# An antibody Fv against the molybdopterin synthase sulfur carrier subunit

The surface this antibody covers is a hydrophobic patch of β-strands with a charged rim, on the molybdopterin synthase sulfur carrier subunit from Myxococcales. Nothing here has been assayed: all structures and effects on binding are computed.

Target: MTSTTDAPTTDPRDTASGGREVQVLYFAALREQVGRAEEQLTLPAGEVRVAELVRLLEAKHPQLRLDAVRVALNEEFADASAPVAPGDVVALIPPVSGG

Starting binder: VH: DVQLQESGPSLVKPSQTLSLTCSVTGDSLGRGKSSWIRKFPGNRLEYMGYVFLIGLTEYNPSLKSRISITRDTSKNQYYLDLNSVTTEDTATYYCANRNDAYWGQGTLVTVSA VL: DIVLTQSPATLSVTPGNSVSLSCRASQSVLNNLHWYQQKSHESPRLLIKYASKRLSGIPSRFRGRGRGTRFRLSINSVETEDFGMYFCQQTFDANPTFGGGTKLEIK

Numbering is sequential along each chain. Binder residues carry HC (heavy chain) or LC (light chain); all others are the target's.

Initially, CDR-H2 covers Leu25, Phe27, Ala91 and Ile93, while the light chain meets Arg36 and the strand from Glu38 to Gln40. Each variant is compared with the reference, the best design so far.

## HC Gly32Asp and LC Ser56Arg

HC Gly32, in CDR-H1, grazes Glu75 and Val89; LC Ser56, in CDR-L2, has no lasting contact. Predicted binding is essentially unchanged, and the reference stays. The pose shifts, but the aspartate only brushes Val89 and the arginine finds no partner.

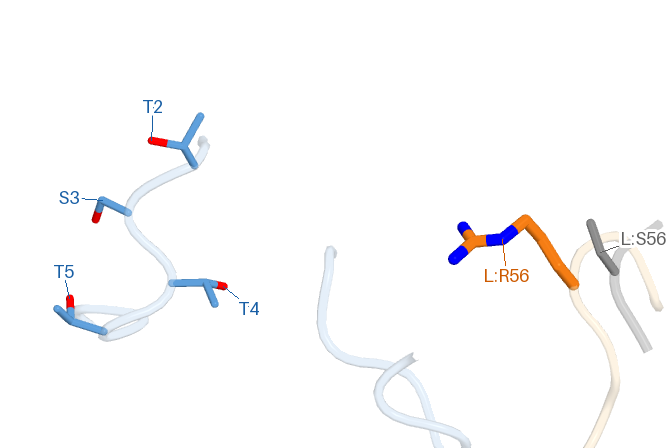
LC Ser56Arg with target Thr2 to Thr5; close-ups show old side chains in gray, new ones in orange and target residues in blue. Each close-up shows one of several predicted models, with close polar atoms joined by dashes; the discussion ignores those that don't recur across predictions.

## HC Tyr50Arg, HC Leu56Val and LC Asn31Leu

In CDR-H2, HC Tyr50 and HC Leu56 rest on Phe27, the leucine also reaching Ile93. LC Asn31, in CDR-L1, hydrogen-bonds to Arg36. This variant loses much of its predicted affinity and is dropped. It cannot be docked reliably, so I can only suspect poorer hydrophobic cover and the missing hydrogen bond.

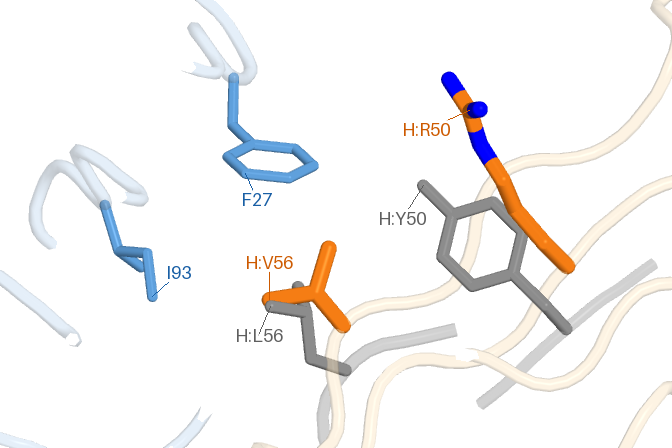
HC Leu56Val and HC Tyr50Arg with target Phe27 and Ile93.

## HC Phe52Tyr and HC Arg98Tyr

HC Phe52 lies against Leu25, Phe27, Glu75 and Ala91, while HC Arg98, in CDR-H3, touches nothing consistently. According to the prediction, the pair makes the binder better at holding the target, and this becomes the reference. HC Tyr52 keeps the packing and hydrogen-bonds to the Glu75 backbone. HC Tyr98 leans on Val89 and bonds to the Gly87 backbone. Either could help, since tyrosine suits places where nonpolar surface adjoins exposed backbone.

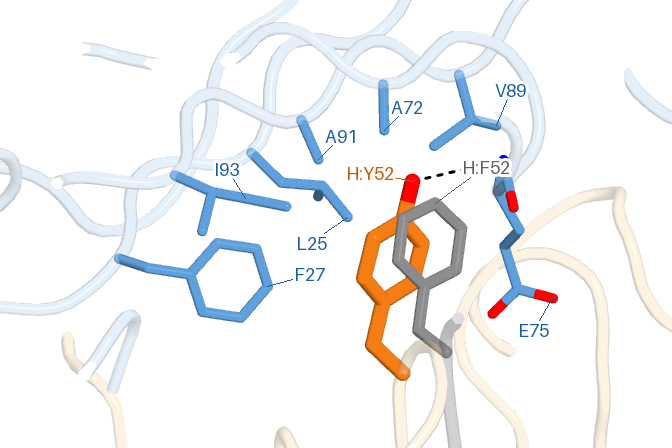
HC Phe52Tyr with target Leu25, Phe27, Glu75, Ala91 and neighbors.

## HC Tyr98Phe and LC Arg54Tyr

HC Tyr98 engages Gly87 and Val89; LC Arg54, in CDR-L2, skims Ala16. The variant is predicted to underperform the reference and is set aside. In a shifted pose, HC Phe98 has no stable contact, and LC Tyr54 packs against Arg13 while HC Tyr102 leaves it. The missing hydroxyl may matter, though it is not tested alone.

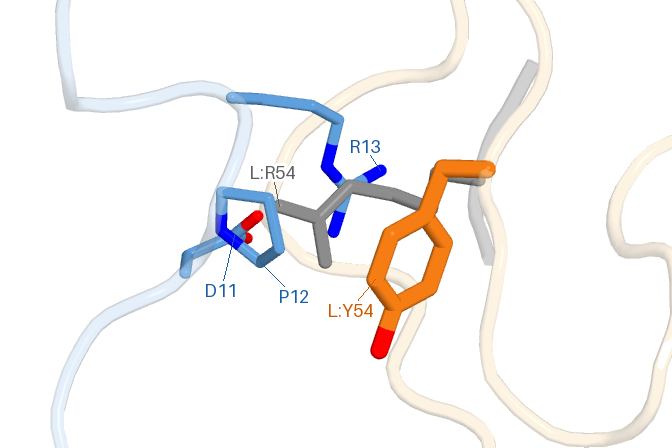
LC Arg54Tyr with target Asp11, Pro12 and Arg13, the old binder overlaid on the new pose.

## HC Lys33Val, HC Asn97Glu and LC Tyr50Ser

HC Lys33, in CDR-H1, forms a salt bridge with Glu38, and HC Asn97, in CDR-H3, makes no regular contact. LC Tyr50, in CDR-L2, bonds to Gln23 and lies across Glu39 and Gln40. Modelled binding weakens, so the reference stands. The pose moves, valine and serine hardly reach the target, and HC Glu97 sits near Glu75. Lost packing and charge repulsion are both plausible causes.

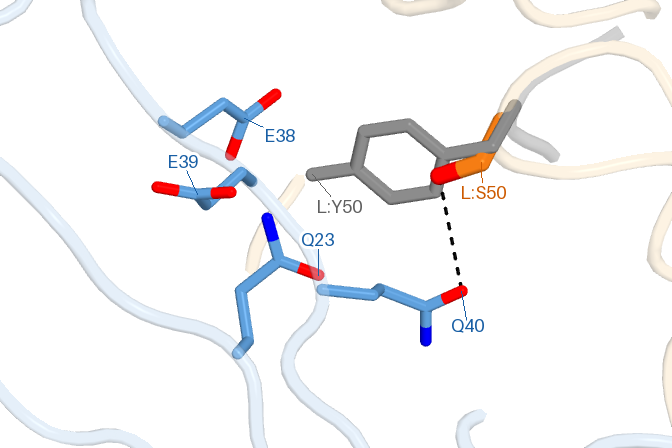
LC Tyr50Ser with target Gln23, Glu38, Glu39 and Gln40.

## LC Asn32Leu, LC Tyr50Ile and LC Ser56Gly

LC Asn32, in CDR-L1, bonds to Arg36 and the Glu38 backbone. LC Tyr50 spans Gln23, Glu39 and Gln40, and LC Ser56 brushes Thr15. Predicted affinity falls sharply, and the variant is discarded. No trustworthy pose emerges, but aliphatic side chains cannot supply the hydrogen bonds this polar edge probably needs.

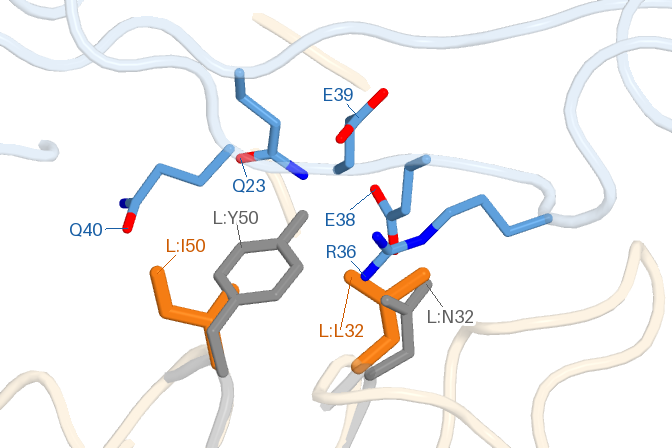
LC Tyr50Ile and LC Asn32Leu overlaid on the earlier pose, with target Gln23, Arg36 and Glu38 to Gln40.

## HC Gly30Thr and HC Lys33Pro

Within CDR-H1, HC Gly30 grazes Asn74 and Glu75, and HC Lys33 pairs with Glu38. The prediction has these mutations improving the hold on the target, and both are carried forward. HC Thr30 hydrogen-bonds to Glu75. HC Pro33 settles on Leu25 as HC Tyr52 leaves it, and LC Tyr50 now packs against Glu38. The salt bridge is apparently dispensable; replacing glycine and introducing proline may also steady the loop.

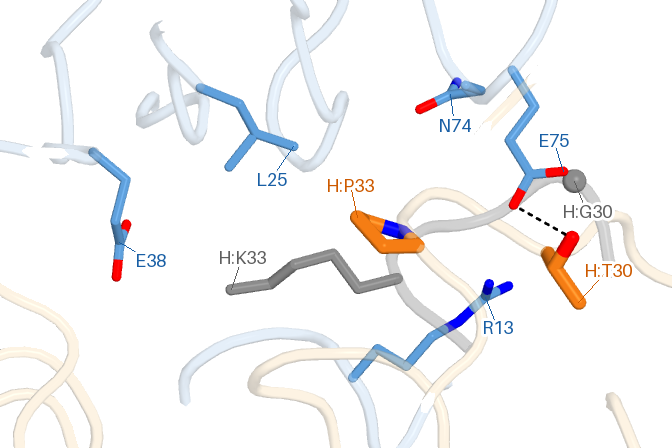
HC Lys33Pro and HC Gly30Thr with target Arg13, Leu25, Glu38, Asn74 and Glu75.

## HC Thr30Val, LC Thr91Val and LC Phe92Gly

HC Thr30 bonds to Glu75. In CDR-L3, LC Thr91 bonds to Glu38, while LC Phe92 covers Gly35 and Arg36 and pairs backbones with Ala37. In the model this binder falls far short of the reference, which is kept. LC Val91 still packs on Glu38, but neither valine has a hydroxyl to offer a carboxylate, and glycine leaves Arg36 largely uncovered. These losses probably add up.

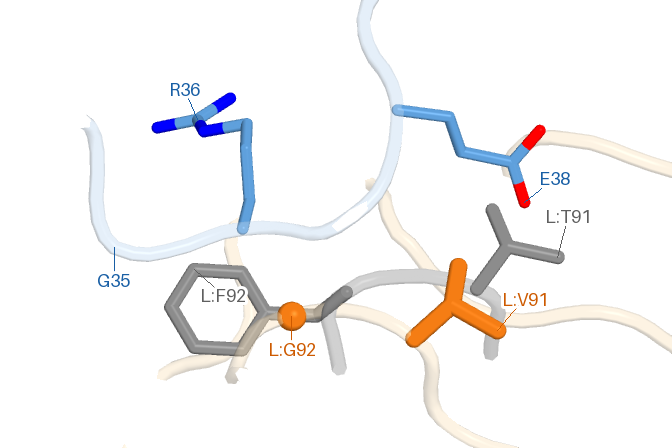
LC Thr91Val and LC Phe92Gly with target Gly35, Arg36 and Glu38.

## HC Tyr50Trp and LC Asn32Asp

HC Tyr50 rests on Phe27 and now bonds to target Arg31; LC Asn32 links Arg36 and the Glu38 backbone. The computed result is weaker binding, and neither mutation is retained. Tryptophan keeps the Phe27 contact without the hydrogen bond. The aspartate gains a salt bridge to Arg36 but lies close to Glu38, where repulsion may cancel the benefit.

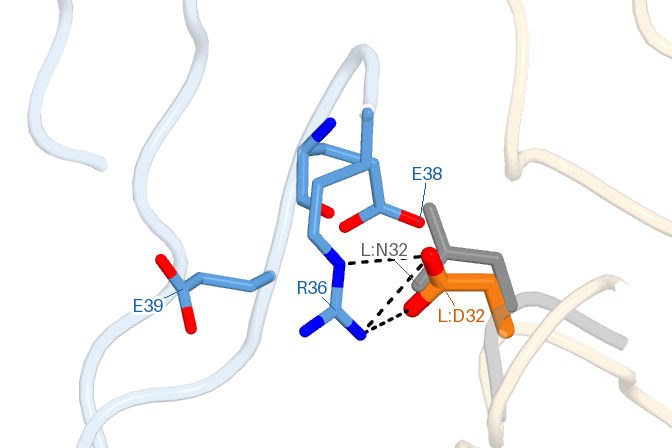
LC Asn32Asp with target Arg36, Glu38 and Glu39.

## HC Arg31Thr and HC Tyr52Thr

HC Arg31, in CDR-H1, forms salt bridges with Asp11 and Asp14, bonds to the Gly87 backbone, and packs against Asn74, Val89 and the like-charged Arg13. HC Tyr52 covers Phe27, Glu75 and Ala91. The variant suffers a large predicted loss of affinity and is abandoned. Its placement is uncertain, but threonine is presumably too short for either job.

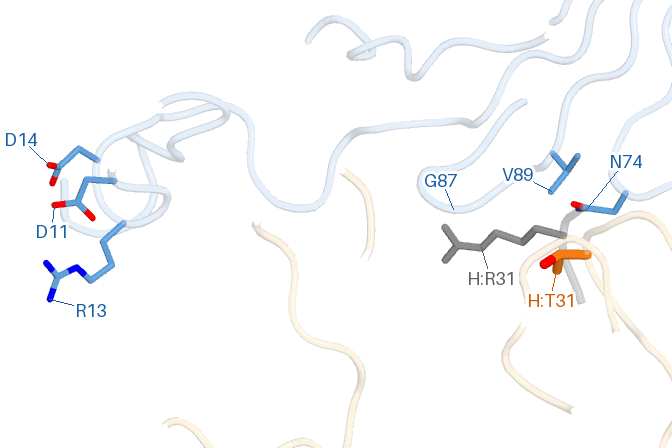
HC Arg31Thr with target Asp11, Arg13, Asp14, Asn74, Gly87 and Val89.

## HC Ser28Thr and HC Asn99Thr

HC Ser28, in CDR-H1, just reaches Arg13; HC Asn99, in CDR-H3, only brushes Gln23 and Glu38 in this reference. By prediction, the binder holds the target about as well as before, so the reference remains. Both threonines make only glancing contacts, which suggests some tolerance for small polar residues here.

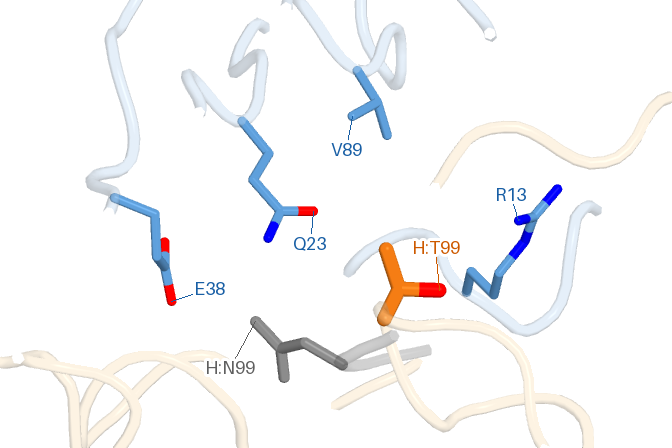
HC Asn99Thr with target Arg13, Gln23, Glu38 and Val89.

## HC Arg31Asn and HC Leu53Arg

HC Arg31 ties Asp11 and Asp14 to the region around Gly87, and HC Leu53, in CDR-H2, lies against Glu75 and Phe77. This binder is expected to underperform the reference badly and goes no further. There is no dependable pose to inspect. Asparagine, like threonine, lacks arginine's reach and charge, though losing the leucine could also be responsible.

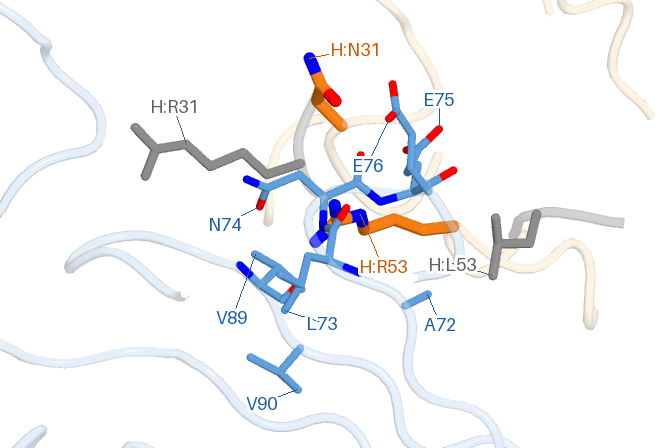
HC Arg31Asn and HC Leu53Arg overlaid on the earlier pose, with target Ala72 to Glu76, Val89 and Val90.

## LC Leu30Ile, LC Asn31Asp and LC Asn32Ser

These CDR-L1 residues all meet Arg36, LC Leu30 by packing and the asparagines by hydrogen bonds; LC Asn32 also holds the Glu38 backbone. Predicted binding improves, making this the new reference. LC Ile30 keeps the packing, LC Asp31 forms a salt bridge with Arg36 and bonds to Gln40, and LC Ser32 bonds to Arg36 and Glu38. The arrangement plausibly works by offering Arg36 an acid while keeping a neutral donor beside Glu38.

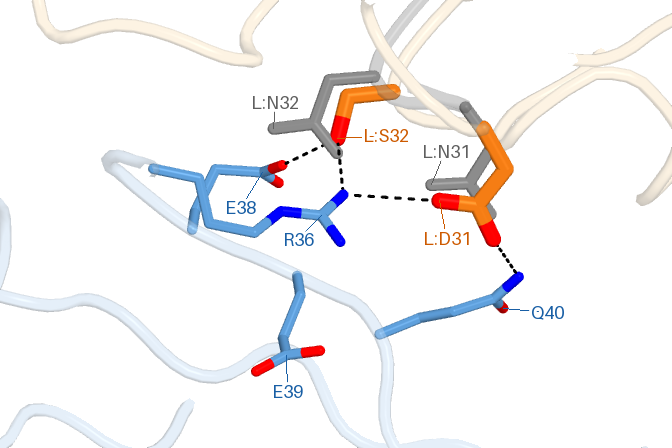
LC Asn32Ser and LC Asn31Asp with target Arg36 and Glu38 to Gln40.

## HC Pro33Leu and HC Tyr50Phe

HC Pro33 sits on Leu25, and HC Tyr50 contacts Phe27 and target Arg31. The variant loses affinity in the model and is not adopted. Both replacements keep their packing, but phenylalanine cannot make the hydrogen bond, and HC Arg31 loses Asp11 and Asp14. Proline may have been shaping CDR-H1 for those salt bridges.

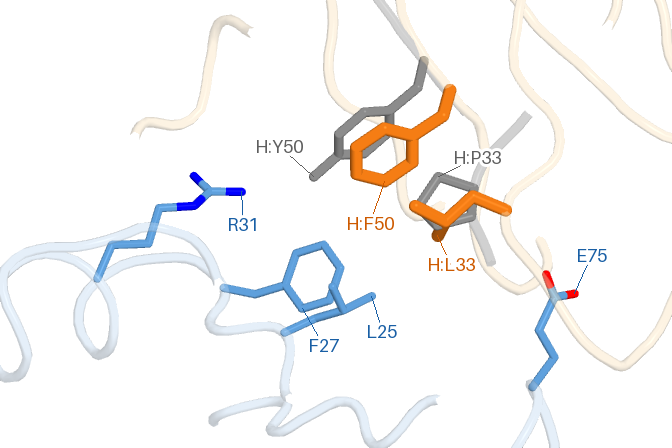
HC Tyr50Phe and HC Pro33Leu with target Leu25, Phe27, Arg31 and Glu75.

## HC Tyr98Arg, LC Asp31Asn and LC Ser32Asn

HC Tyr98 now rests on Leu25, LC Asp31 engages Arg36 and Gln40, and LC Ser32 links Arg36 and Glu38. Restoring their starting residues is predicted to loosen the hold, so the reference is retained. HC Arg98 gains a salt bridge to Glu38, but this apparently cannot offset losing the Leu25 packing and the salt bridges to Arg36 and Asp14.

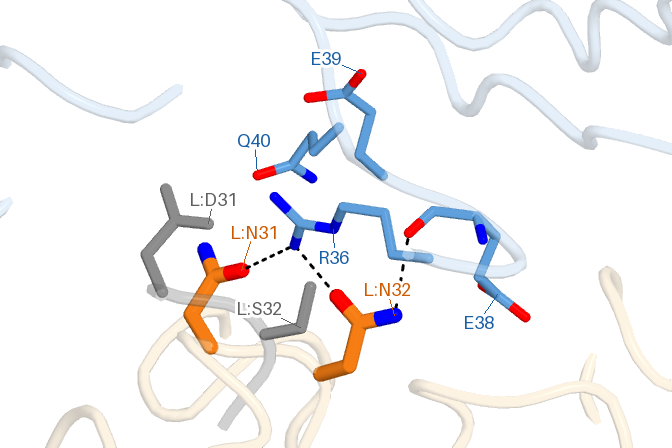
LC Ser32Asn and LC Asp31Asn with target Arg36 and Glu38 to Gln40.

## HC Tyr98Leu and LC Phe92Lys

HC Tyr98 touches Leu25, while LC Phe92 lies against Arg36 and pairs with the Ala37 backbone. The variant is computed to trail the reference and is left behind. The pose shifts, leucine finds no steady partner, and lysine keeps only the backbone bond. CDR-H1 also loses bonds to Asp11, Arg13 and Glu75, so the rings may help seat the whole Fv.

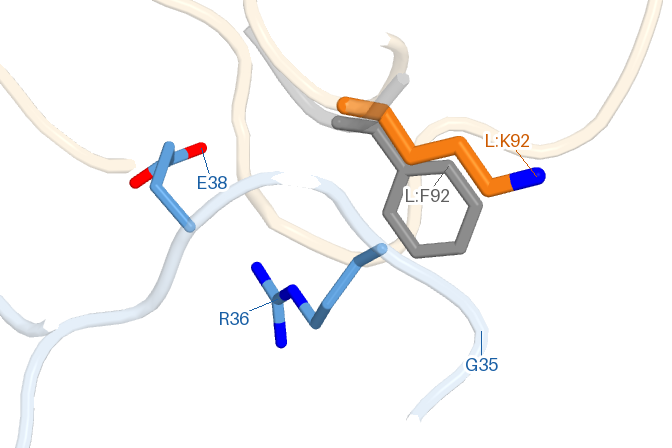
LC Phe92Lys with target Gly35, Arg36 and Glu38.

## What this target wants

The best design carries HC Gly30Thr, Lys33Pro, Phe52Tyr and Arg98Tyr with LC Leu30Ile, Asn31Asp and Asn32Ser. It is predicted to bind far better than the start, with a confidently modelled interface.

Final binder: VH: DVQLQESGPSLVKPSQTLSLTCSVTGDSLTRGPSSWIRKFPGNRLEYMGYVYLIGLTEYNPSLKSRISITRDTSKNQYYLDLNSVTTEDTATYYCANYNDAYWGQGTLVTVSA VL: DIVLTQSPATLSVTPGNSVSLSCRASQSVIDSLHWYQQKSHESPRLLIKYASKRLSGIPSRFRGRGRGTRFRLSINSVETEDFGMYFCQQTFDANPTFGGGTKLEIK

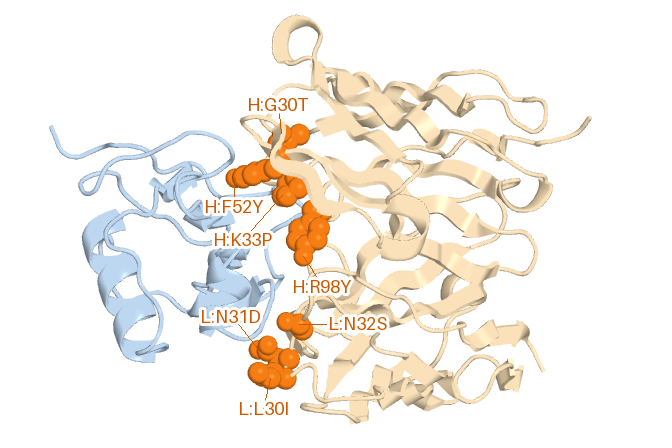
The final complex, with the target pale blue, the binder pale orange and side chains that differ from the start as orange spheres.

Because mutations came in groups, individual preferences remain inferences. Over the hydrophobic patch, the predictions favor tyrosines at HC 50, 52 and 98, leucines at HC 53 and 56, and proline at HC 33. At the rim, they favor arginine at HC 31 for Asp11 and Asp14, and threonine at HC 30 for Glu75.

On the light chain, they favor aspartate at LC 31 for Arg36, flanked by nonpolar packing from LC Ile30 and LC Phe92. Glu38 is best met by neutral hydroxyls from LC Ser32, LC Tyr50 and LC Thr91.

The predictions argue against acids close to Glu38 or Glu75, nonpolar replacements for these hydrogen-bond donors, and shrinking the large side chains that cover the target.